# Reading a nanobody interface on a Bauldia secreted protein, one mutation at a time

The target is a secreted protein from the bacterium Bauldia; the sequence used here may be one domain of it. The binder is a nanobody of 115 residues, a single antibody domain that meets its target mostly through three loops, CDR1, CDR2 and CDR3. Residues are numbered sequentially along each chain, not by an antibody scheme.

Target sequence: MMMRKLVSSVALLVMTAPAFAAEPFEGSWAYDCSIPAGDLVPTVIKDGKIVYYESECDIGSVTPVGTAGQAWKVTASCAGEGETWDRNMMLAVEVGNEGEPVQLIEVDLDAGYVVANRRCGD

Starting design: QVQLVESGGGLVQAGGSLRLSCAASGFTIPVVSVYWYRQAPGKEREWVAAIKGYGGTTEYADSVKGRFTISRDNAKNTVYLQMNSLKPEDTAVYYCYVFFQAKYWGQGTQVTVSA

Co-folded model of the target and the binder:
């Protein structure tokens, strides 16, 4: 099979699959987005990953909670500082006046972790 | 705002014990790594102990292994440093430190160990 067929099958790239619709919890998030960029390492949720300062999680399942489209049960497999662990999480988003995500509540159901983050600029 | 407040320092005789506390607000300590550092007069700040946020693995500087124990209390959002068999060379200001999206240091608590 010629390599040209694989390149032509790049029509998959042209399928105009909608840009993967960002979940409301995707974005760059921090407790204090006013911290200068050279000093701030926000939590970034994108492309099925949650990225922290010295660790990273691969999102497994995402299950909506309730009907408002603003809360999810999330599982993730994480690694950092030479260790691995699994997380059971809740994510919830507060929206602003135009329906835009403005705050992310992150809960680790096993560790009791709760953080309220603001949406930092993209 | 994220704040760290150390407490529990004081004057103690050699061989005695103290328990330091690092209380946090603005985020939940158990999911971030917490570090204790100390600085004696005229010396560089040095690492003493750490507890990792996930897994809870603890690590200690050689100078304090077997004498100091780091732990945390999730209900109080507080990390402790239990210091036993104290020596005059443990005299220092003790600081707690975290990196949670940015660097945060506590104000420090003085520990003085008399001979």
């Amino acid at each position: 099979m010629m390599m040209r067929k694989l390149v032509s099958s790049v029509a998959l790239l042209v399928m105009t699959a909608p840009a993967f619709a960002a979940e409301p919890f995707e974005g760059s998030w921090a407790y204090d987005c006013s911290i200068p960029a050279g000093d701030l390492v926000p939590t970034v949720i994108k492309d099925g990953k949650i990225v922290y300062y010295e660790s990273e999680c691969d999102i497994g399942s995402v299950t909506p909670v309730g009907t408002a489209g603003q809360a999810w049960k999330v599982t993730a497999s994480c690694a950092g500082e030479g260790e691995t662990w699994d997380r059971n999480m809740m994510l919830a988003v507060e929206v602003g006046n135009e329906g835009e995500p403005v705050q992310l509540i992150e809960v680790d159901l096993d560790a009791g972790y709760v953080v309220a983050n603001r949406r930092c600029g993209d | 705002q994220v704040q760290l407040v150390e407490s529990g320092g004081g004057l103690v005789q050699a061989g005695g014990s103290l328990r330091l506390s690092c209380a946090a607000s603005g985020f939940t300590i158990p999911v971030v790594s917490v570090y204790w550092y100390r600085q004696a007069p005229g010396k560089e700040r040095e690492w003493v102990a750490a507890i990792k946020g996930y897994g809870g693995t603890t690590e200690y500087a050689d100078s304090v292994k077997g004498r100091f124990t780091i732990s945390r209390d999730n209900a109080k959002n507080t990390v402790y440093l239990q210091m036993n068999s104290l020596k005059p060379e443990d005299t220092a200001v003790y600081y707690c430190y975290v990196f949670f999206q940015a660097k945060y240091w506590g104000q420090g608590t003085q520990v003085t160990v008399s001979a």

All the structures and binding outcomes here are computed, not measured. Whether any of these designs really binds is unknown.

In the starting model, CDR3 runs beside the target's A30, Y31 and V41. The binder's Q101 is the busiest residue there: its side chain hydrogen-bonds to T43, N117 and the backbone of Y31, while its backbone pairs with that of V41. Next to it, F99 covers V41 and Y53, F100 meets V115, and A102 touches I35. In CDR2, Y54 lies against W85, R87 and D108 and hydrogen-bonds to the latter two, while K52 and T57 reach E81 and E83. In CDR1, T28 and V31 rest on Y113. Each design below is compared with the working design, the best so far.

1. What happens when Y54, the tyrosine in the middle of CDR2, becomes a small serine (Y54S)? The design is predicted to bind worse, so the start remains the working design. Tyrosine's contacts with W85, R87 and D108 disappear, and S54 only grazes G112 in a pose that has itself changed. Serine is probably too small, and lacks the aromatic ring, to fill tyrosine's role.

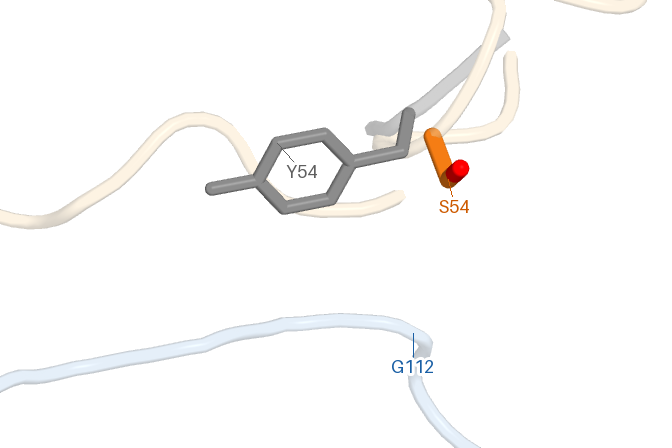
Y54S, with the old side chain in gray, the new one in orange and target residue G112 in blue; the old binder is laid onto the new pose. Dashes in these pictures mark polar contacts in a single prediction; the description keeps to bonds found in a majority of the models.

2. Can two loops change at once, with T28P in CDR1 and G55T in CDR2? This pair ranks higher than the start and becomes the working design. P28 keeps T28's contact with Y113 and adds V115. T55 hydrogen-bonds to E83 and lies against E83 and W85, where G55 made only slight contact with E83. Y54 loses its bond to D108 but keeps the one to R87. A likely reason is the added side chain at 55, which can offer a hydroxyl to an acidic residue, though the two mutations were never separated.

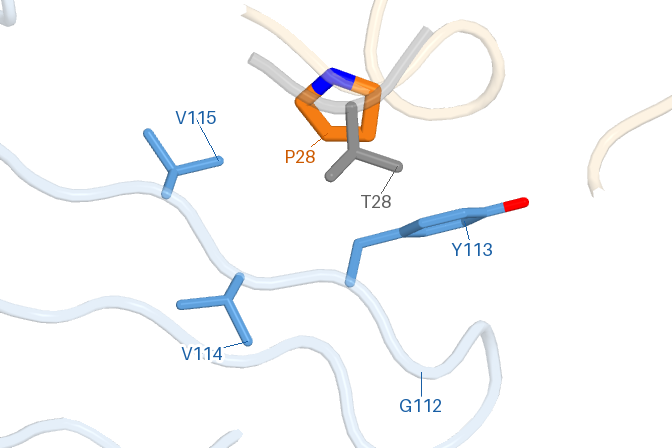
T28P in CDR1, near target residues G112, Y113, V114 and V115.

3. Does one hydroxyl matter if it leaves CDR2 and another appears in CDR3, as in Y54F/F99Y? The double mutant is a poorer predicted binder, and the working design stays. F54 still covers W85 and R87 and gains Y113, but its hydrogen bond to R87 is gone. Y99 touches V41 and Y53 just as F99 did. The lost polar contact at 54 may explain the drop, though the pair leaves that unproven.

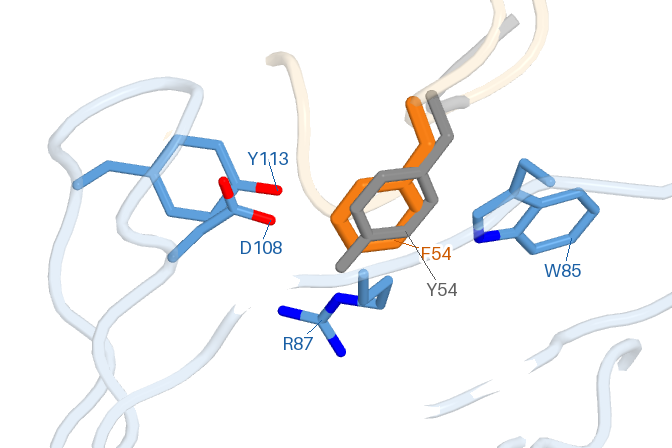
Y54F in CDR2, near target residues W85, R87, D108 and Y113.

4. How about larger aromatic side chains in CDR1 and late in CDR3, with P28Y/Y104W? The design ranks lower and is not carried forward. Y28 keeps Y113 and swaps V115 for A111, while W104 gains contact with Y31. Elsewhere, P30 loses Y113, and S33 and K52 lose their hydrogen bonds to E81. The added bulk may disturb its neighbors, costing more than it brings.

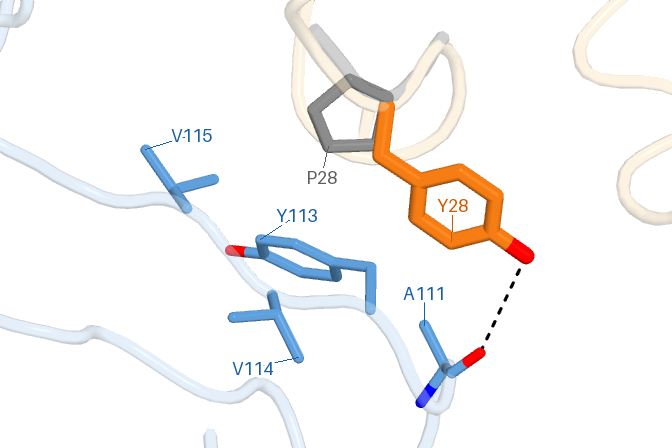
P28Y in CDR1, near target residues A111, Y113, V114 and V115.

5. Could CDR3 take a hydroxyl and a wider ring side by side, as F99Y/F100W? Predicted binding is worse, and the working design is unchanged. The contacts do not explain why: Y99 still meets V41 and Y53, W100 still meets V115, and Q101 even gains a hydrogen bond to the backbone of W29 and contact with the side of V41.

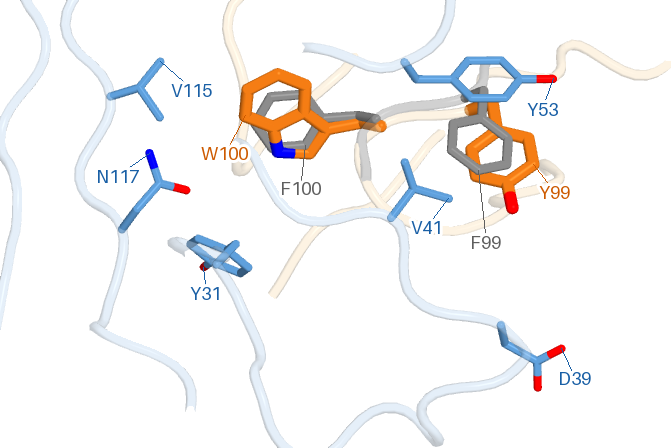
F99Y and F100W in CDR3, near target residues Y31, D39, V41, Y53, V115 and N117.

6. What if CDR1 trades a proline for leucine and a serine for histidine, P30L/S33H? This design is predicted to bind worse, leaving the working design in place. L30 keeps P30's contact with Y113 and adds A111. H33, however, merely brushes E54 and E81, where S33 had hydrogen-bonded to E81, and Y35 loses its own bond to E81. The lost polar contacts with this glutamate are a plausible cause, but the two mutations cannot be told apart.

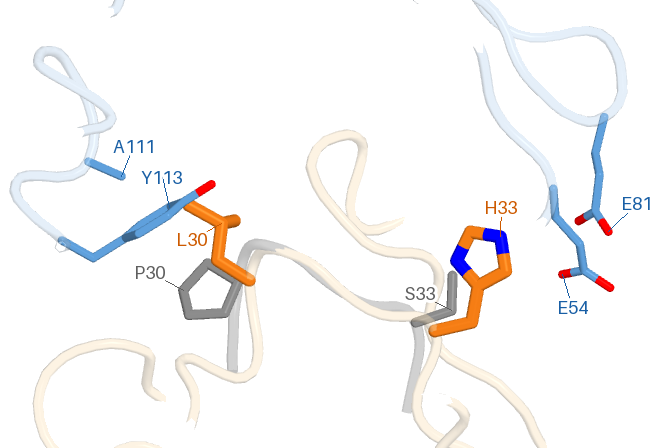
P30L and S33H in CDR1, near target residues E54, E81, A111 and Y113.

7. Can flexible or branched aliphatic side chains stand in for aromatic ones, as in Y54V/F99M? The pair ranks far lower, and the working design holds. V54 touches only W85, losing R87 altogether. M99 keeps Y53 but exchanges V41 for E54, and Y35 picks up a hydrogen bond to E54. Valine has neither tyrosine's ring nor its hydroxyl, which may account for much of the loss, though M99 could contribute too.

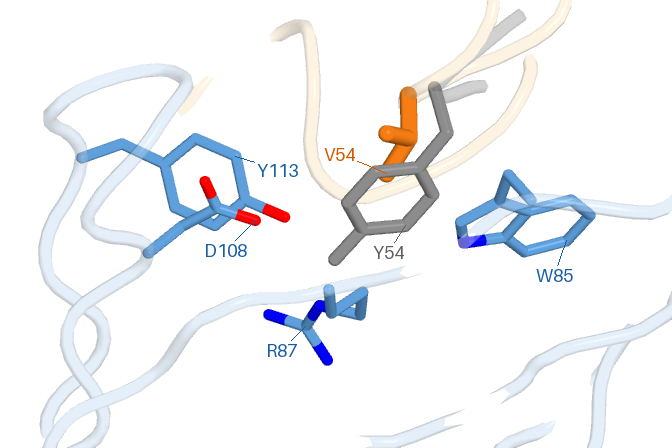
Y54V in CDR2, near target residues W85, R87, D108 and Y113.

8. Will histidine do at position 55 in CDR2 if leucine also replaces a CDR3 tyrosine, T55H/Y104L? Predicted binding is essentially unchanged, so there is no reason to replace the working design. H55 still hydrogen-bonds to E83, now through its backbone as well, but leaves W85. Y104 had only a faint contact with I35, and L104 has no lasting one. Q101 gains contact with Y31, while Q1, Y35 and K52 each lose a hydrogen bond. Histidine can also bond to a glutamate, which may help keep the balance level.

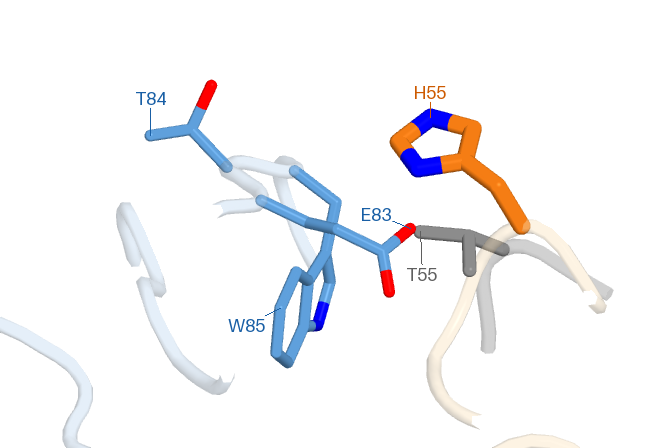
T55H in CDR2, near target residues E83, T84 and W85.

9. Does a small branched side chain suit position 28 in CDR1, when paired with a CDR3 tyrosine losing its hydroxyl, P28V/Y104F? The double mutant is a poorer predicted binder and is dropped. V28 keeps Y113 but gives up V115, and F104 gains Y31. Y54 regains its bond to D108, yet Q1 loses its backbone hydrogen bond to Y31 and T55 loses W85. The smaller contact at 28 may play a part, but the mixed changes give no clear verdict.

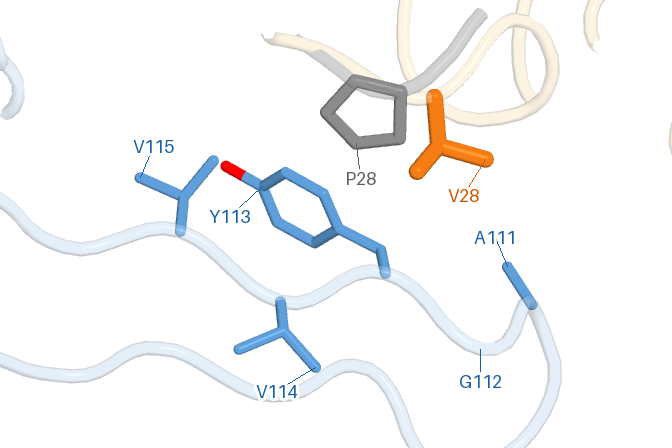
P28V in CDR1, near target residues A111, G112, Y113, V114 and V115.

10. Could the center of CDR3 go fully hydrophobic, with F99I/Q101W? It ranks far lower, and the working design remains. I99 keeps V41 and Y53. W101 covers A30, Y31 and V115 and retains both the backbone pairing with V41 and a bond to N117, but the bonds to T43 and the backbone of Y31 vanish. Tryptophan lacks glutamine's amide group, so it probably cannot satisfy as many polar partners.

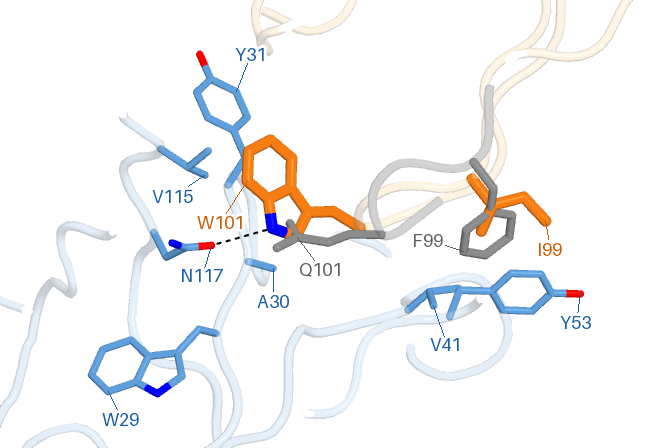
F99I and Q101W in CDR3, near target residues W29, A30, Y31, V41, Y53, V115 and N117.

11. Is a pair of isoleucines a good swap for the two CDR1 prolines, P28I/P30I? The predicted binding is far worse, and both prolines stay in the working design. There, P28 lies against Y113 and V115, and P30 against Y113. The model of the double mutant is too uncertain to read new contacts from, so the reason stays open.

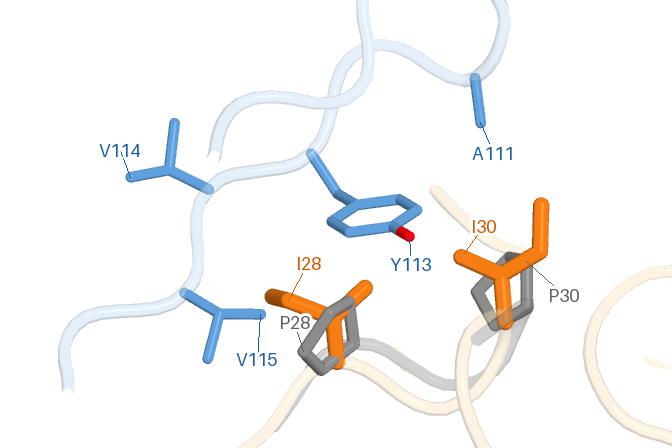
P28I and P30I in CDR1, near target residues A111, Y113, V114 and V115.

12. What does CDR3 make of two branched aliphatic residues, F99I/Q101V? This design also ranks far lower and goes no further. No trustworthy placement emerges for either new side chain, so only the old contacts can be discussed. Valine has no group able to replace the side-chain hydrogen bonds of Q101, a likely handicap, although F99I may share the blame.

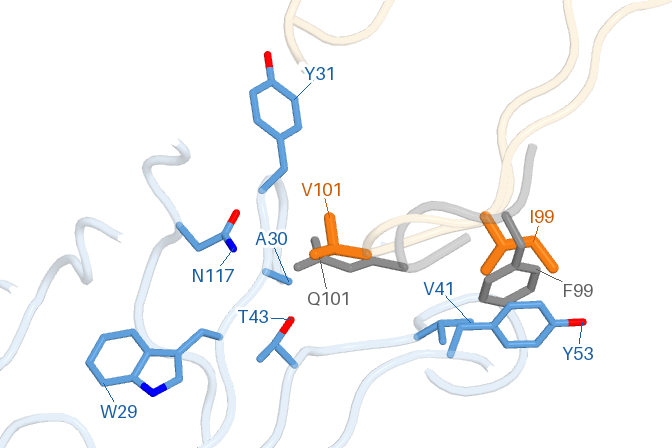
F99I and Q101V in CDR3, near target residues W29, A30, Y31, V41, T43, Y53 and N117.

13. How does the interface respond to more hydrophobic surface in both CDR1 and CDR2, P30I/G53L? The design is predicted to bind better and becomes the new working design. I30 keeps Y113 and adds A111. L53 settles against E81 and W85, where G53 had no lasting contact. K52 forms a salt bridge with E83 and Y54 bonds to Y113, though S33 and Y35 lose E81 and T55 leaves W85. Leucine's nonpolar surface beside W85 is a plausible gain, but credit belongs to the pair.

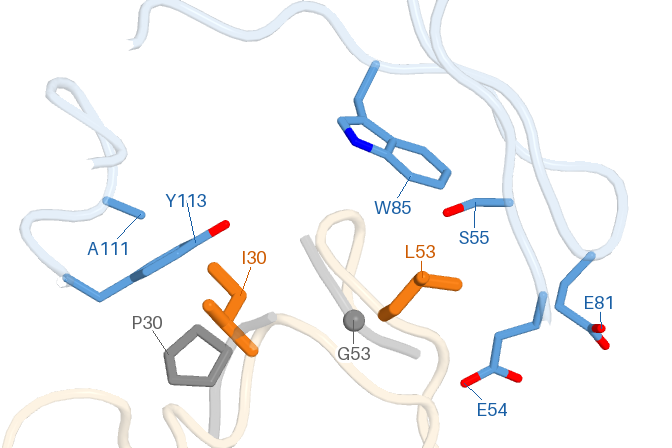
P30I and G53L, near target residues E54, S55, E81, W85, A111 and Y113.

14. Can proline take over from leucine at 53 in CDR2, while CDR1 gains a slightly larger residue, V31I/L53P? Predicted binding gets worse, and L53 and V31 stay. P53 scarcely meets W85 and loses E81; I31 gives up Y113 for a faint touch on V115. New hydrogen bonds from V2's backbone to Y31 and from Y54 to D108 do not rescue the ranking. The compact proline may offer too little surface here.

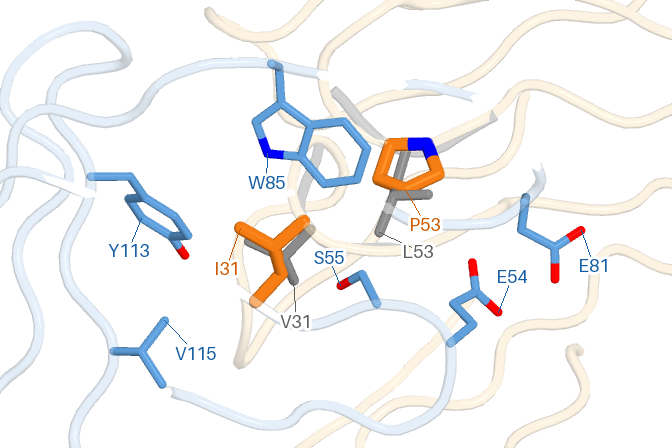
V31I and L53P, near target residues E54, S55, E81, W85, Y113 and V115.

15. And if the same proline comes with a smaller CDR1 residue, V31A/L53P? This version is a poorer predicted binder too, so the working design is kept. A31 still touches Y113, but P53 again has only marginal contact with W85. Y54 gains a bond to D108 and Q101 one to T43. The shared loss of leucine's contacts is a reasonable suspect, although L53P was never tried alone.

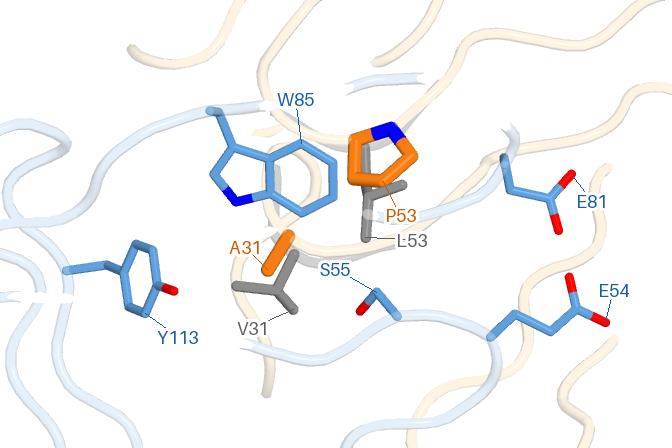
V31A and L53P, near target residues E54, S55, E81, W85 and Y113.

16. What if F99, an aromatic residue in CDR3, becomes a positively charged lysine (F99K)? It ranks higher than the working design and replaces it. K99 gives up V41 but keeps Y53 and forms a salt bridge with E54. Y35 bonds to E81, and F100 and Y104 both engage Y31, while Q1 loses its backbone bond there. As the only mutation, F99K earns the credit, and the attraction between opposite charges is the likely reason.

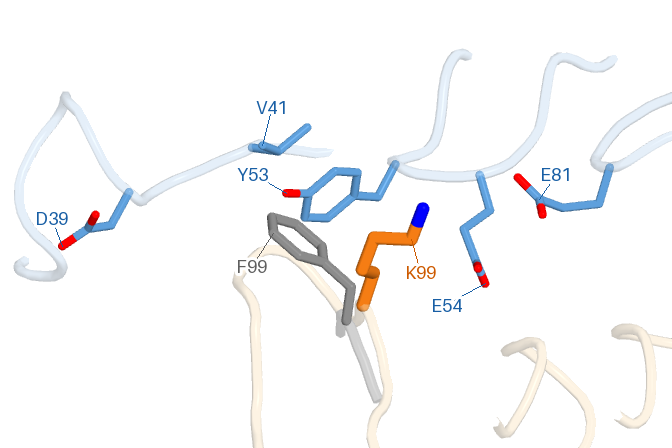
F99K in CDR3, near target residues D39, V41, Y53, E54 and E81.

That last design is the overall best, and its predicted binding is far better than the start's. It carries T28P, P30I, G53L, G55T and F99K.

Final design: QVQLVESGGGLVQAGGSLRLSCAASGFPIIVVSVYWYRQAPGKEREWVAAIKLYTGTTEYADSVKGRFTISRDNAKNTVYLQMNSLKPEDTAVYYCYVKFQAKYWGQGTQVTVSA

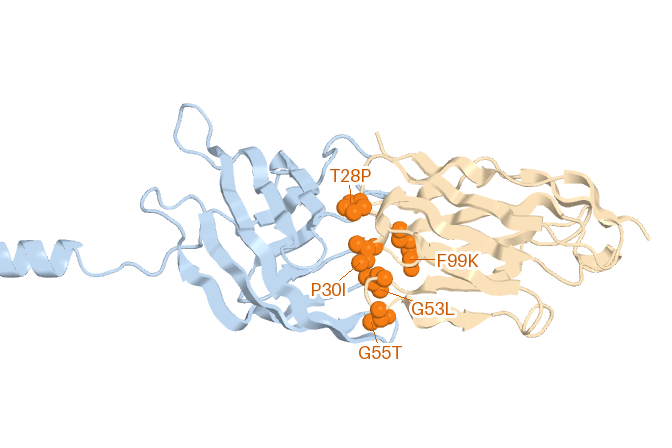
The whole final complex, with the target in pale blue, the binder in pale orange and the side chains that differ from the start as orange spheres.

What does this target want from a binder? The predictions favor an aromatic residue with a hydroxyl at 54, where tyrosine meets W85, R87 and Y113. Serine alone does worse, and phenylalanine and valine do worse in pairs. They also favor glutamine at 101, whose side chain bonds to N117 and the backbone of Y31; both hydrophobic replacements fall far behind, though each came with F99I.

Around these two, the target shows a row of glutamates. Lysine at 99 suits E54, the clearest single lesson here. Threonine at 55 suits E83, and histidine appears to be tolerated. K52, T57 and Y35 add polar contacts with E81 and E83, so they are sensible residues to keep.

The hydrophobic patches want fitted side chains rather than simply bigger ones. Leucine at 53 covers W85 better than glycine or proline. At 28, proline reaches both Y113 and V115, while tyrosine, valine and isoleucine all rank lower in pairs. Isoleucine at 30 succeeds beside L53 but fails beside P28I, so its value seems to depend on its partners. Valine at 31 is best left alone on present evidence.

The things to avoid, then, are shrinking Y54, stripping the polar side chain from Q101, and adding aromatic bulk at 28, 100 or 104 on the assumption that more contact brings better predicted binding. That last warning is the more tentative, since those mutations were tried only in pairs.